Variants of a nanobody against a staphylococcal DUF7166 domain-containing protein

The surface covered by this nanobody (VHH) combined a helical face, rich in glutamate and glutamine, with strands bearing aromatic and charged side chains. It belonged to a DUF7166 domain-containing protein from Staphylococcus, of which the sequence below may represent one domain. Binding was never measured, and all structures and outcomes described here were computed predictions.

Target sequence: MEQEQKDVIQDIYTTLGTTVGDKATEYEHHFKEGHNEWTETVDREQNLQAIIEWAIQQIENNFDGVK

Starting nanobody sequence: EVQLVESGGGVVQPGRSLRLSCAASGFTFSHYTMHWVRQAPGKGLEWIGNIYLNGSANYNPSLKSLVTISRDDSTNTLYLQMNSLRAEDTAIYYCARRYIDEGYEIFDYWGKGTLVTVSS

Modelled complex:
Amino acid sequence: MEQEQKDVIQDIYTTLGTTVGDKATEYEHHFKEGHNEWTETVDREQNLQAIIEWAIQQIENNFDGVK
Amino acid sequence: EVQLVESGGGVVQPGRSLRLSCAASGFTFSHYTMHWVRQAPGKGLEWIGNIYLNGSANYNPSLKSLVTISRDDSTNTLYLQMNSLRAEDTAIYYCARRYIDEGYEIFDYWGKGTLVTVSS
Repeated sequence: MEQEQKDVIQDIYTTLGTTVGDKATEYEHHFKEGHNEWTETVDREQNLQAIIEWAIQQIENNFDGVK
Repeated sequence: EVQLVESGGGVVQPGRSLRLSCAASGFTFSHYTMHWVRQAPGKGLEWIGNIYLNGSANYNPSLKSLVTISRDDSTNTLYLQMNSLRAEDTAIYYCARRYIDEGYEIFDYWGKGTLVTVSS
């Protein structure tokens, strides 16, 4: 396993570990479209959906044969 | 190659309903949040809503009573149901894929759009 792939796994592991202990109910998410950047407050369900989706994307983008 | 192809646009009379489709290919559709965005002539982009992997949808408050977003992961198709159409709903309607890039939520792929014209 390449060091870059090990780093990706570590990032996922750390993020998921932090997430399971997190008790917040409001989160700020950052958005970008073209030259525009903004933030929006999201609830816990929306935050969890984004984290799960992010983790799937990290796996798909950095590891072949997982799809 | 990621592809998003909208269809179902056309000329409709005010008060009618219309269902748009977005056919997805080249990626695992069920793993992505999908969005609908529109652009009226001479105006900027207006976000309509999104739908998460689990089927939960969120809507622009100004459009919430007029639209419904759904998805069918077995056919890789995203839908936009629009009701009680008005002339101000005339726009090009786009579907877009959400991607989360280094702490930012972005739209990394867009369809070419489908034109809806609401005219009496």

Residues were numbered sequentially along each chain, without an antibody numbering scheme. Every change was made in the nanobody, on the best design so far (the incumbent), and was judged against that design.

Round 1 introduced T28M in CDR1. All told, the variant was predicted to bind the target no differently, and the starting design remained the incumbent. Threonine only grazed target E60, and methionine did the same. At this peripheral position, a longer and more hydrophobic side chain apparently found nothing further to engage.

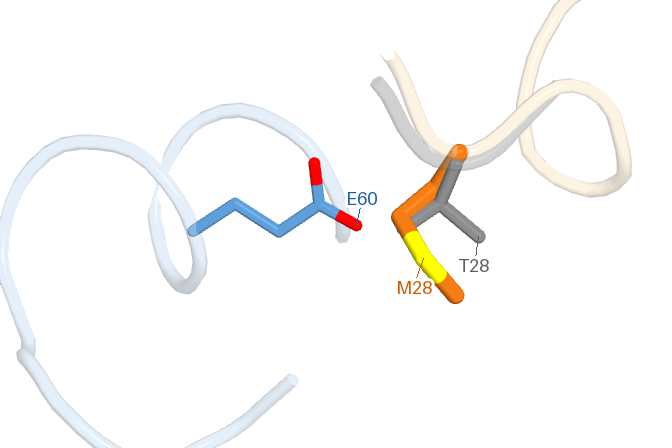
The T28M change beside target E60, with the old side chain in gray, the new one in orange and the target in blue. Here and below, any dashes link polar atoms that lie close in one sampled model; the text goes by what most predictions agree on, which may be fewer bonds.

Round 2 made the CDR1 change T33R. Against the target, this form was predicted to perform far worse than the incumbent, and it was dropped. T33 had hydrogen-bonded to target E53 on the helix through both its backbone and its hydroxyl. Arginine might seem a natural partner for glutamate, but the variant could not be placed reliably on the target, leaving no new contacts to interpret. A small hydrogen-bond donor may simply have fitted the space better.

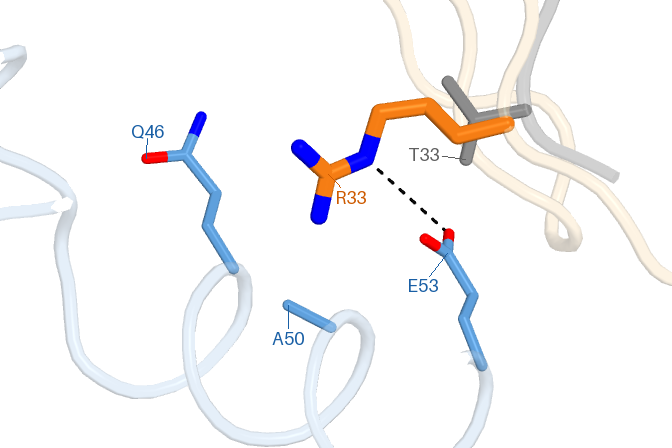
The T33R change with target Q46, A50 and E53.

Round 3 moved to CDR2 with S56N. Where this change was made, the modelled affinity was preserved, and the incumbent stood. Serine and asparagine each made only glancing contact with target E45, so exchanging a hydroxyl for an amide added no firm interaction.

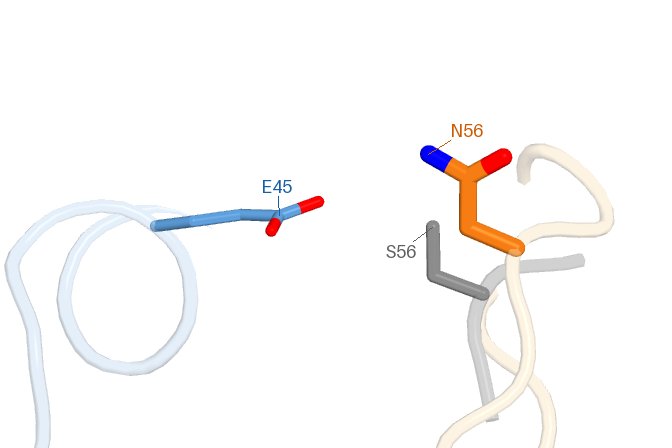
The S56N change with target E45.

Round 4 tried S56D at the same position. Predicted binding remained comparable, and serine was retained. The faint contact with target E45 disappeared, and aspartate found no stable partner. An acid near a glutamate can be costly, but this position was probably too loosely engaged for its charge to matter.

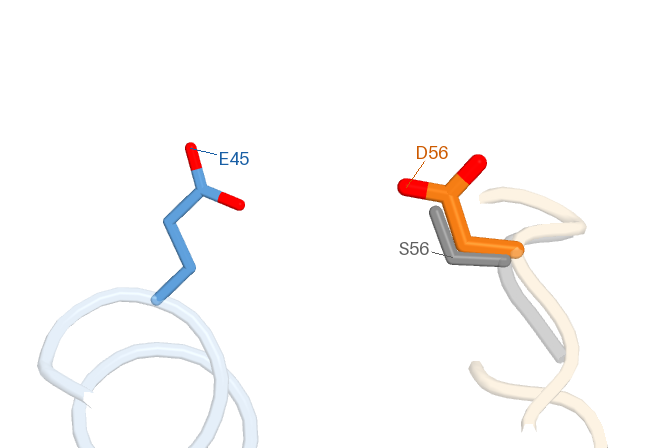
The S56D change with target E45.

Round 5 assessed E105H in CDR3; the variant outperformed the incumbent in the prediction and replaced it. E105 had paired its backbone with those of target H30 and K32, hydrogen-bonded to target H29 and rested against target F31. Histidine kept the backbone pairing and packed against both H29 and F31 of the target. Elsewhere, binder H35 met target F31, binder N50 hydrogen-bonded to target E40, and the backbone of binder N54 bonded to target Q49, while binder R98 lost its packing with target A50. A largely neutral ring plausibly suited these aromatic neighbours better than a carboxylate, although the benefit could have come mainly from removing negative charge near an acidic target.

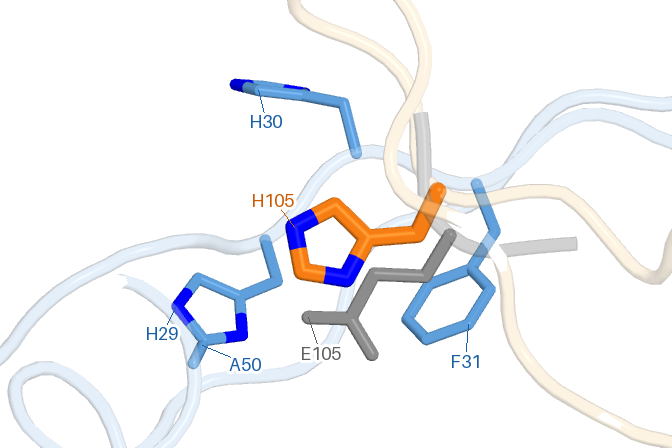
The E105H change with target H29, H30, F31 and A50.

Round 6 added Y32D, in CDR1, to the E105H incumbent. All told, the variant was predicted to bind far more weakly, and it was discarded. Tyrosine had lain against target Q57, whereas aspartate put a negative charge close to target E53. Repulsion between the carboxylates, perhaps compounded by the lost packing, was the likely cause.

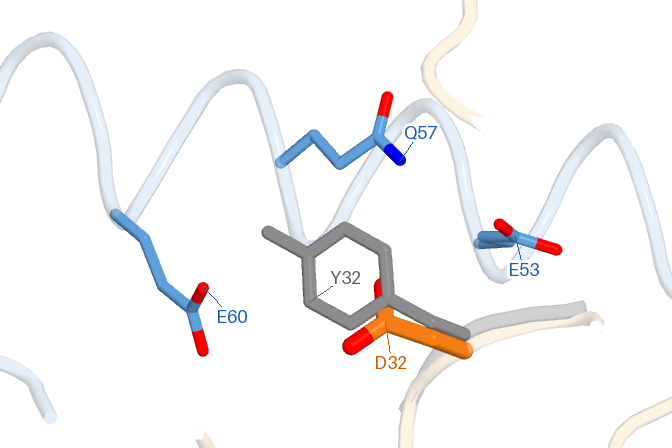
The Y32D change with target E53, Q57 and E60.

Round 7 tested F107L in CDR3. The leucine form was computed to perform worse against the target than the incumbent, so phenylalanine stayed. Its ring had packed against F31 and W38 on the target strands, while leucine merely brushed target E33. Hydrophobicity alone seemed insufficient here, and the reach and flat face of the ring probably mattered.

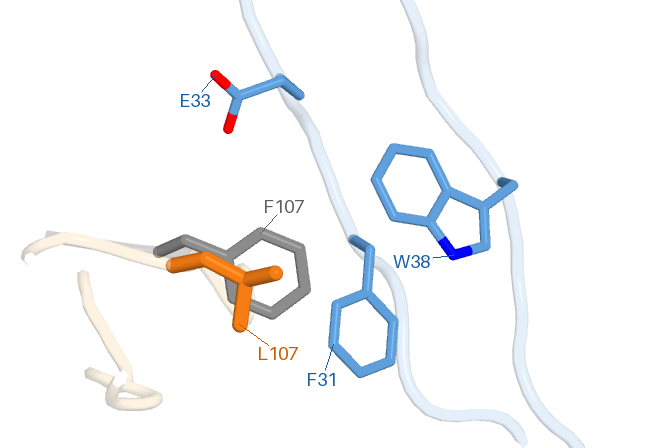
The F107L change with target F31, E33 and W38.

Round 8 introduced L53T in CDR2. With this change, the expected affinity held steady, and the incumbent was unchanged. Leucine's packing against target E53 gave way to a hydrogen bond from threonine to target Q49. Meanwhile, binder N50 and N54 lost their bonds to target E40 and Q49, respectively, and binder R98 no longer rested on target F31. The gain and the losses may have roughly cancelled.

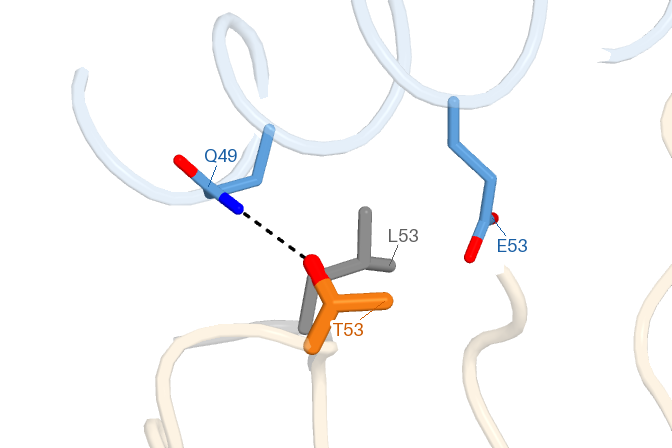
The L53T change with target Q49 and E53.

Round 9 made H31M in CDR1. Predicted binding deteriorated sharply, and histidine was kept. H31 had packed against target I56 and hydrogen-bonded to target E60; methionine preserved only the packing. The wider interface also shifted. Binder Y32, Y52 and H105 gained hydrogen bonds to target E60, Q46 and H29, respectively, while binder H35, N50 and N54 lost the contacts acquired in round 5. This suggested that the position favored a side chain able both to pack and to donate a hydrogen bond, though the local loss could not be separated from the broader rearrangement.

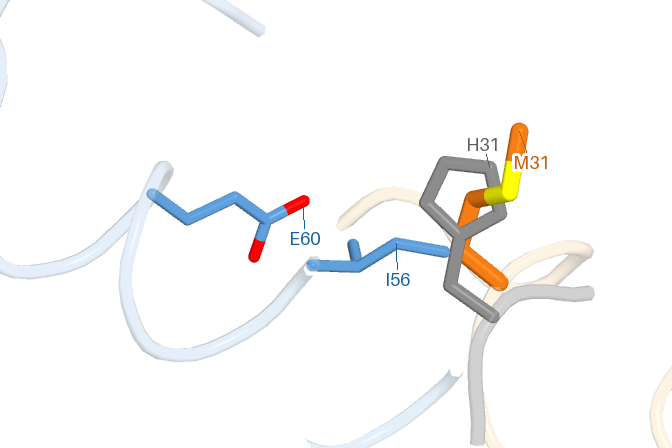
The H31M change with target I56 and E60.

Round 10 assessed Y32R in CDR1; the variant was predicted to outperform the incumbent and was carried forward as Y32R+E105H. Arginine exchanged the tyrosine's packing against target Q57 for a salt bridge with target E53. Together with the result for aspartate, this pointed to charge as the deciding property at binder position 32: beside the same glutamate, an acid fared far worse than neutral tyrosine and a base fared better.

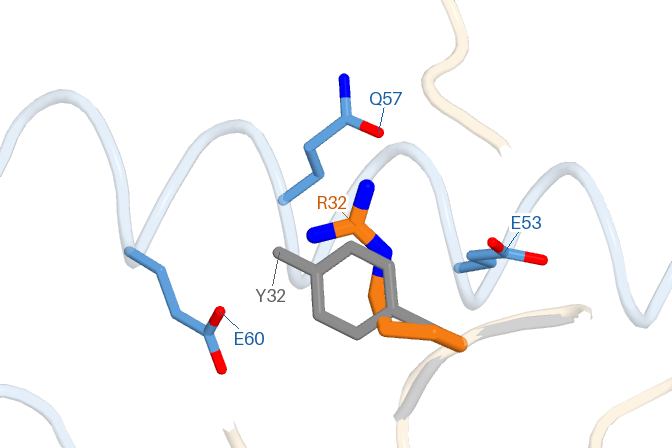
The Y32R change with target E53, Q57 and E60.

Round 11 repeated T33R on this new background. All told, the variant bound more weakly in the prediction and was again set aside. This time arginine could be placed: it kept the backbone hydrogen bond to target E53, formed a salt bridge with it, and packed against target A50 and E53. Binder L45, W47 and Y52 also gained packing against target W38, F31 and E40, respectively. However, the threonine hydroxyl bond was gone, binder R98 lost its own salt bridge to target E53, and binder N58 and I100 lost their respective packing with target E40 and A50. The bulky newcomer apparently displaced existing interactions around a glutamate that was already well served.

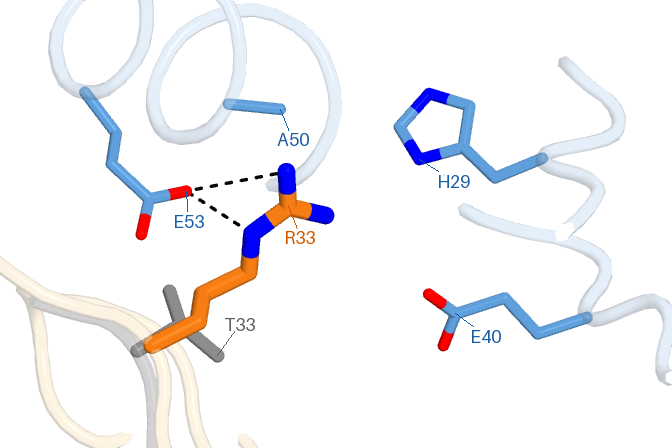
The T33R change with target H29, E40, A50 and E53.

Round 12 tested Y104F in CDR3. Against the target, this form was modelled to perform on a par with the incumbent, which was retained. Phenylalanine packed against target H30, K32 and E37 as tyrosine had, but lacked the hydrogen bond to target E37. That bond therefore appeared to contribute little.

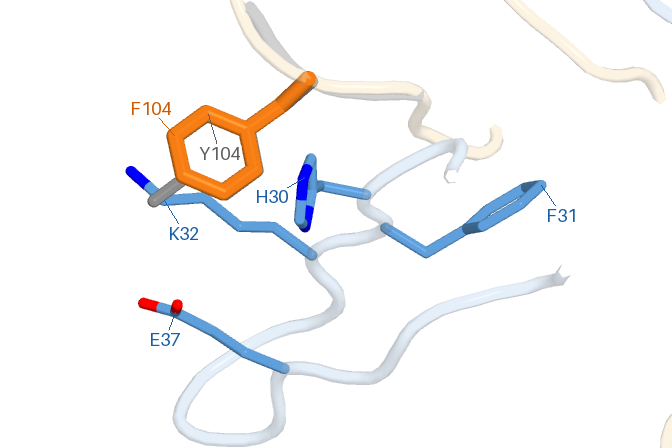
The Y104F change with target H30, F31, K32 and E37.

Round 13 introduced H105N in CDR3. Where asparagine replaced histidine, the predicted affinity was preserved, and H105 stayed in the incumbent. Asparagine maintained the backbone pairing with target H30 and K32 and the packing against target F31. It gave up packing with target H29 but added a hydrogen bond to the backbone of target H30, while binder I100 lost its packing with target A50. A ring was evidently dispensable, which supported the idea that the earlier gain owed much to removing the glutamate's charge.

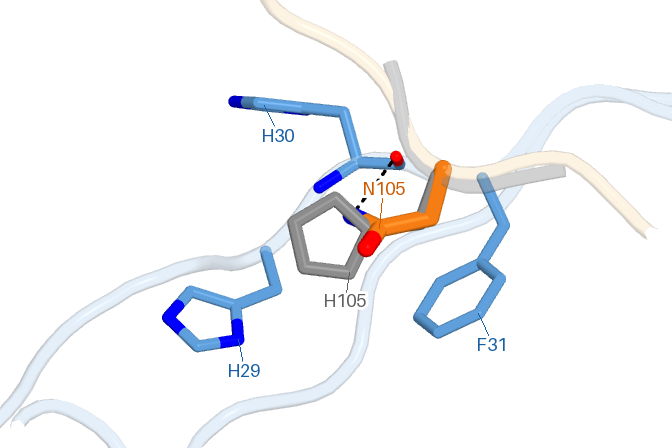
The H105N change with target H29, H30 and F31.

Round 14 made R98V in CDR3. Computed binding remained comparable, and the change was not adopted. Arginine had packed against target F31 and formed a salt bridge with target E53, whereas valine scarcely reached that glutamate. Binder framework residues L45 and W47 came to rest on target E33 and E40, respectively, and the backbone of binder A57 bonded to target Q46. Binder N50, Y52 and N58 all lost hydrogen bonds to target E40. The new contacts may have offset these losses, and binder R32 may have made the arginine's salt bridge redundant.

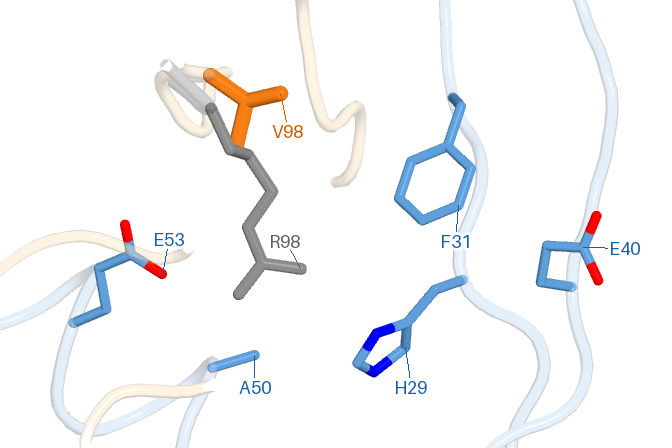
The R98V change with target H29, F31, E40, A50 and E53.

Round 15 assessed R98G; the variant outperformed the incumbent in the prediction, and Y32R+R98G+E105H took its place. Like valine, glycine gave up the arginine's interactions and made only marginal contact with target E53, and the same hydrogen bonds to target E40 were lost. Binder L45 again met target E33, but binder W47 now gained packing against target F31 as well as E40. Because valine had brought no gain, removing the charge was unlikely to be the whole explanation. Having no side chain, or a more flexible backbone, may have let the framework settle more closely against the target strands.

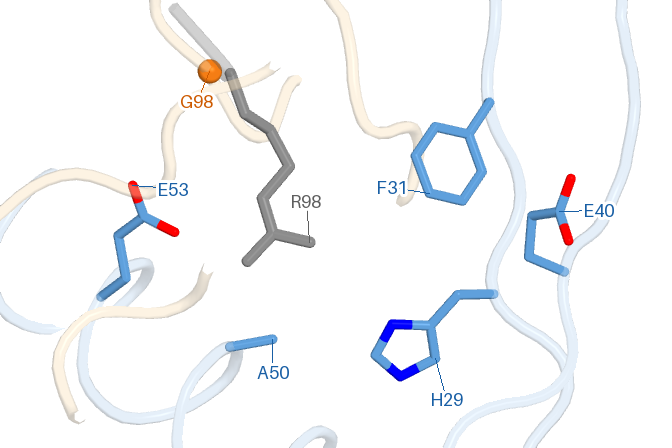
The R98G change with target H29, F31, E40, A50 and E53.

Round 16 returned to the CDR3 tyrosine with Y104M. All told, the variant was expected to bind no differently, and tyrosine was kept. Methionine lost the hydrogen bond to target E37 but still lay against target H30, K32 and E37, suggesting that a flexible nonpolar chain could cover this patch about as well as a ring.

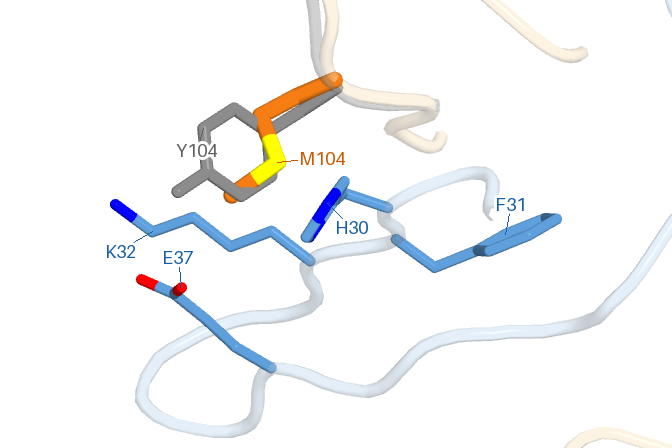
The Y104M change with target H30, F31, K32 and E37.

Round 17 tried Y104V. Against the target, the valine form was predicted to perform on a par with the incumbent, which stayed in place. The shorter, branched side chain lost contact with target E37, kept target H30 and K32, and picked up target F31. Packing against target H30 and K32 was common to every residue tried here and may have been all the position required.

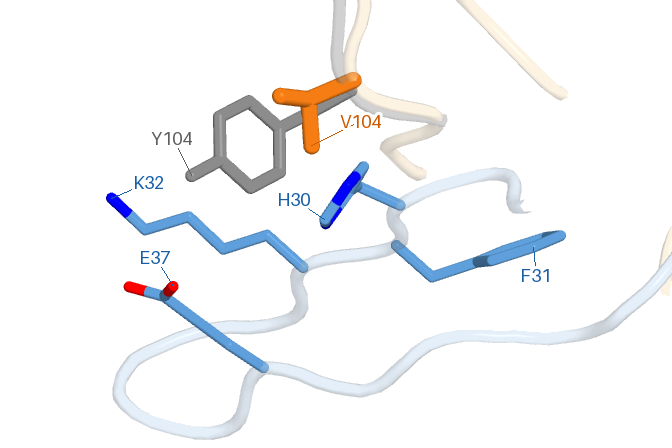
The Y104V change with target H30, F31, K32 and E37.

The best design overall was Y32R+R98G+E105H. It was predicted to bind far better than the starting nanobody, and its interface was modelled with confidence.

Final nanobody sequence: EVQLVESGGGVVQPGRSLRLSCAASGFTFSHRTMHWVRQAPGKGLEWIGNIYLNGSANYNPSLKSLVTISRDDSTNTLYLQMNSLRAEDTAIYYCARGYIDEGYHIFDYWGKGTLVTVSS

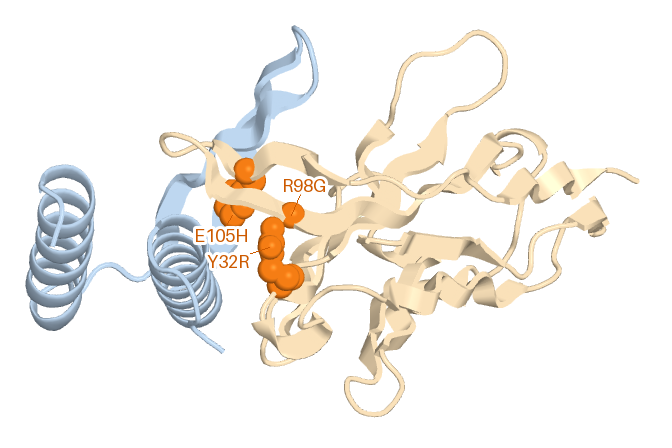
The whole final complex, with the target in pale blue, the binder in pale orange and the side chains that differ from the start as orange spheres.

Along the target helix, the predictions favored a binder organized around target E53, with a positive side chain at binder position 32 and a small hydrogen-bonding threonine at 33. Histidine was favored over methionine at binder position 31, beside target I56, although its bond to target E60 was absent from the final model and so may not explain the preference. Binder Y99 and I100, which were never varied, together held target A50, W54, Q57 and N61, while CDR2 covered target Q46 and Q49.

Along the target strands, the predictions favored backbone pairing with target H30 and K32 through a neutral polar residue, histidine or asparagine, at binder position 105. They also favored an aromatic ring at binder position 107 against target W38, and glycine at 98, which came with closer packing by the binder's framework. Binder position 104 accepted aromatic and aliphatic side chains alike, and positions 28, 53 and 56 tolerated the changes tried. The choices to avoid in the binder, as modelled, were an acid at 32 or 105, methionine at 31, leucine at 107 and arginine at 33, where even a complementary charge did not make up for an apparently poorer fit.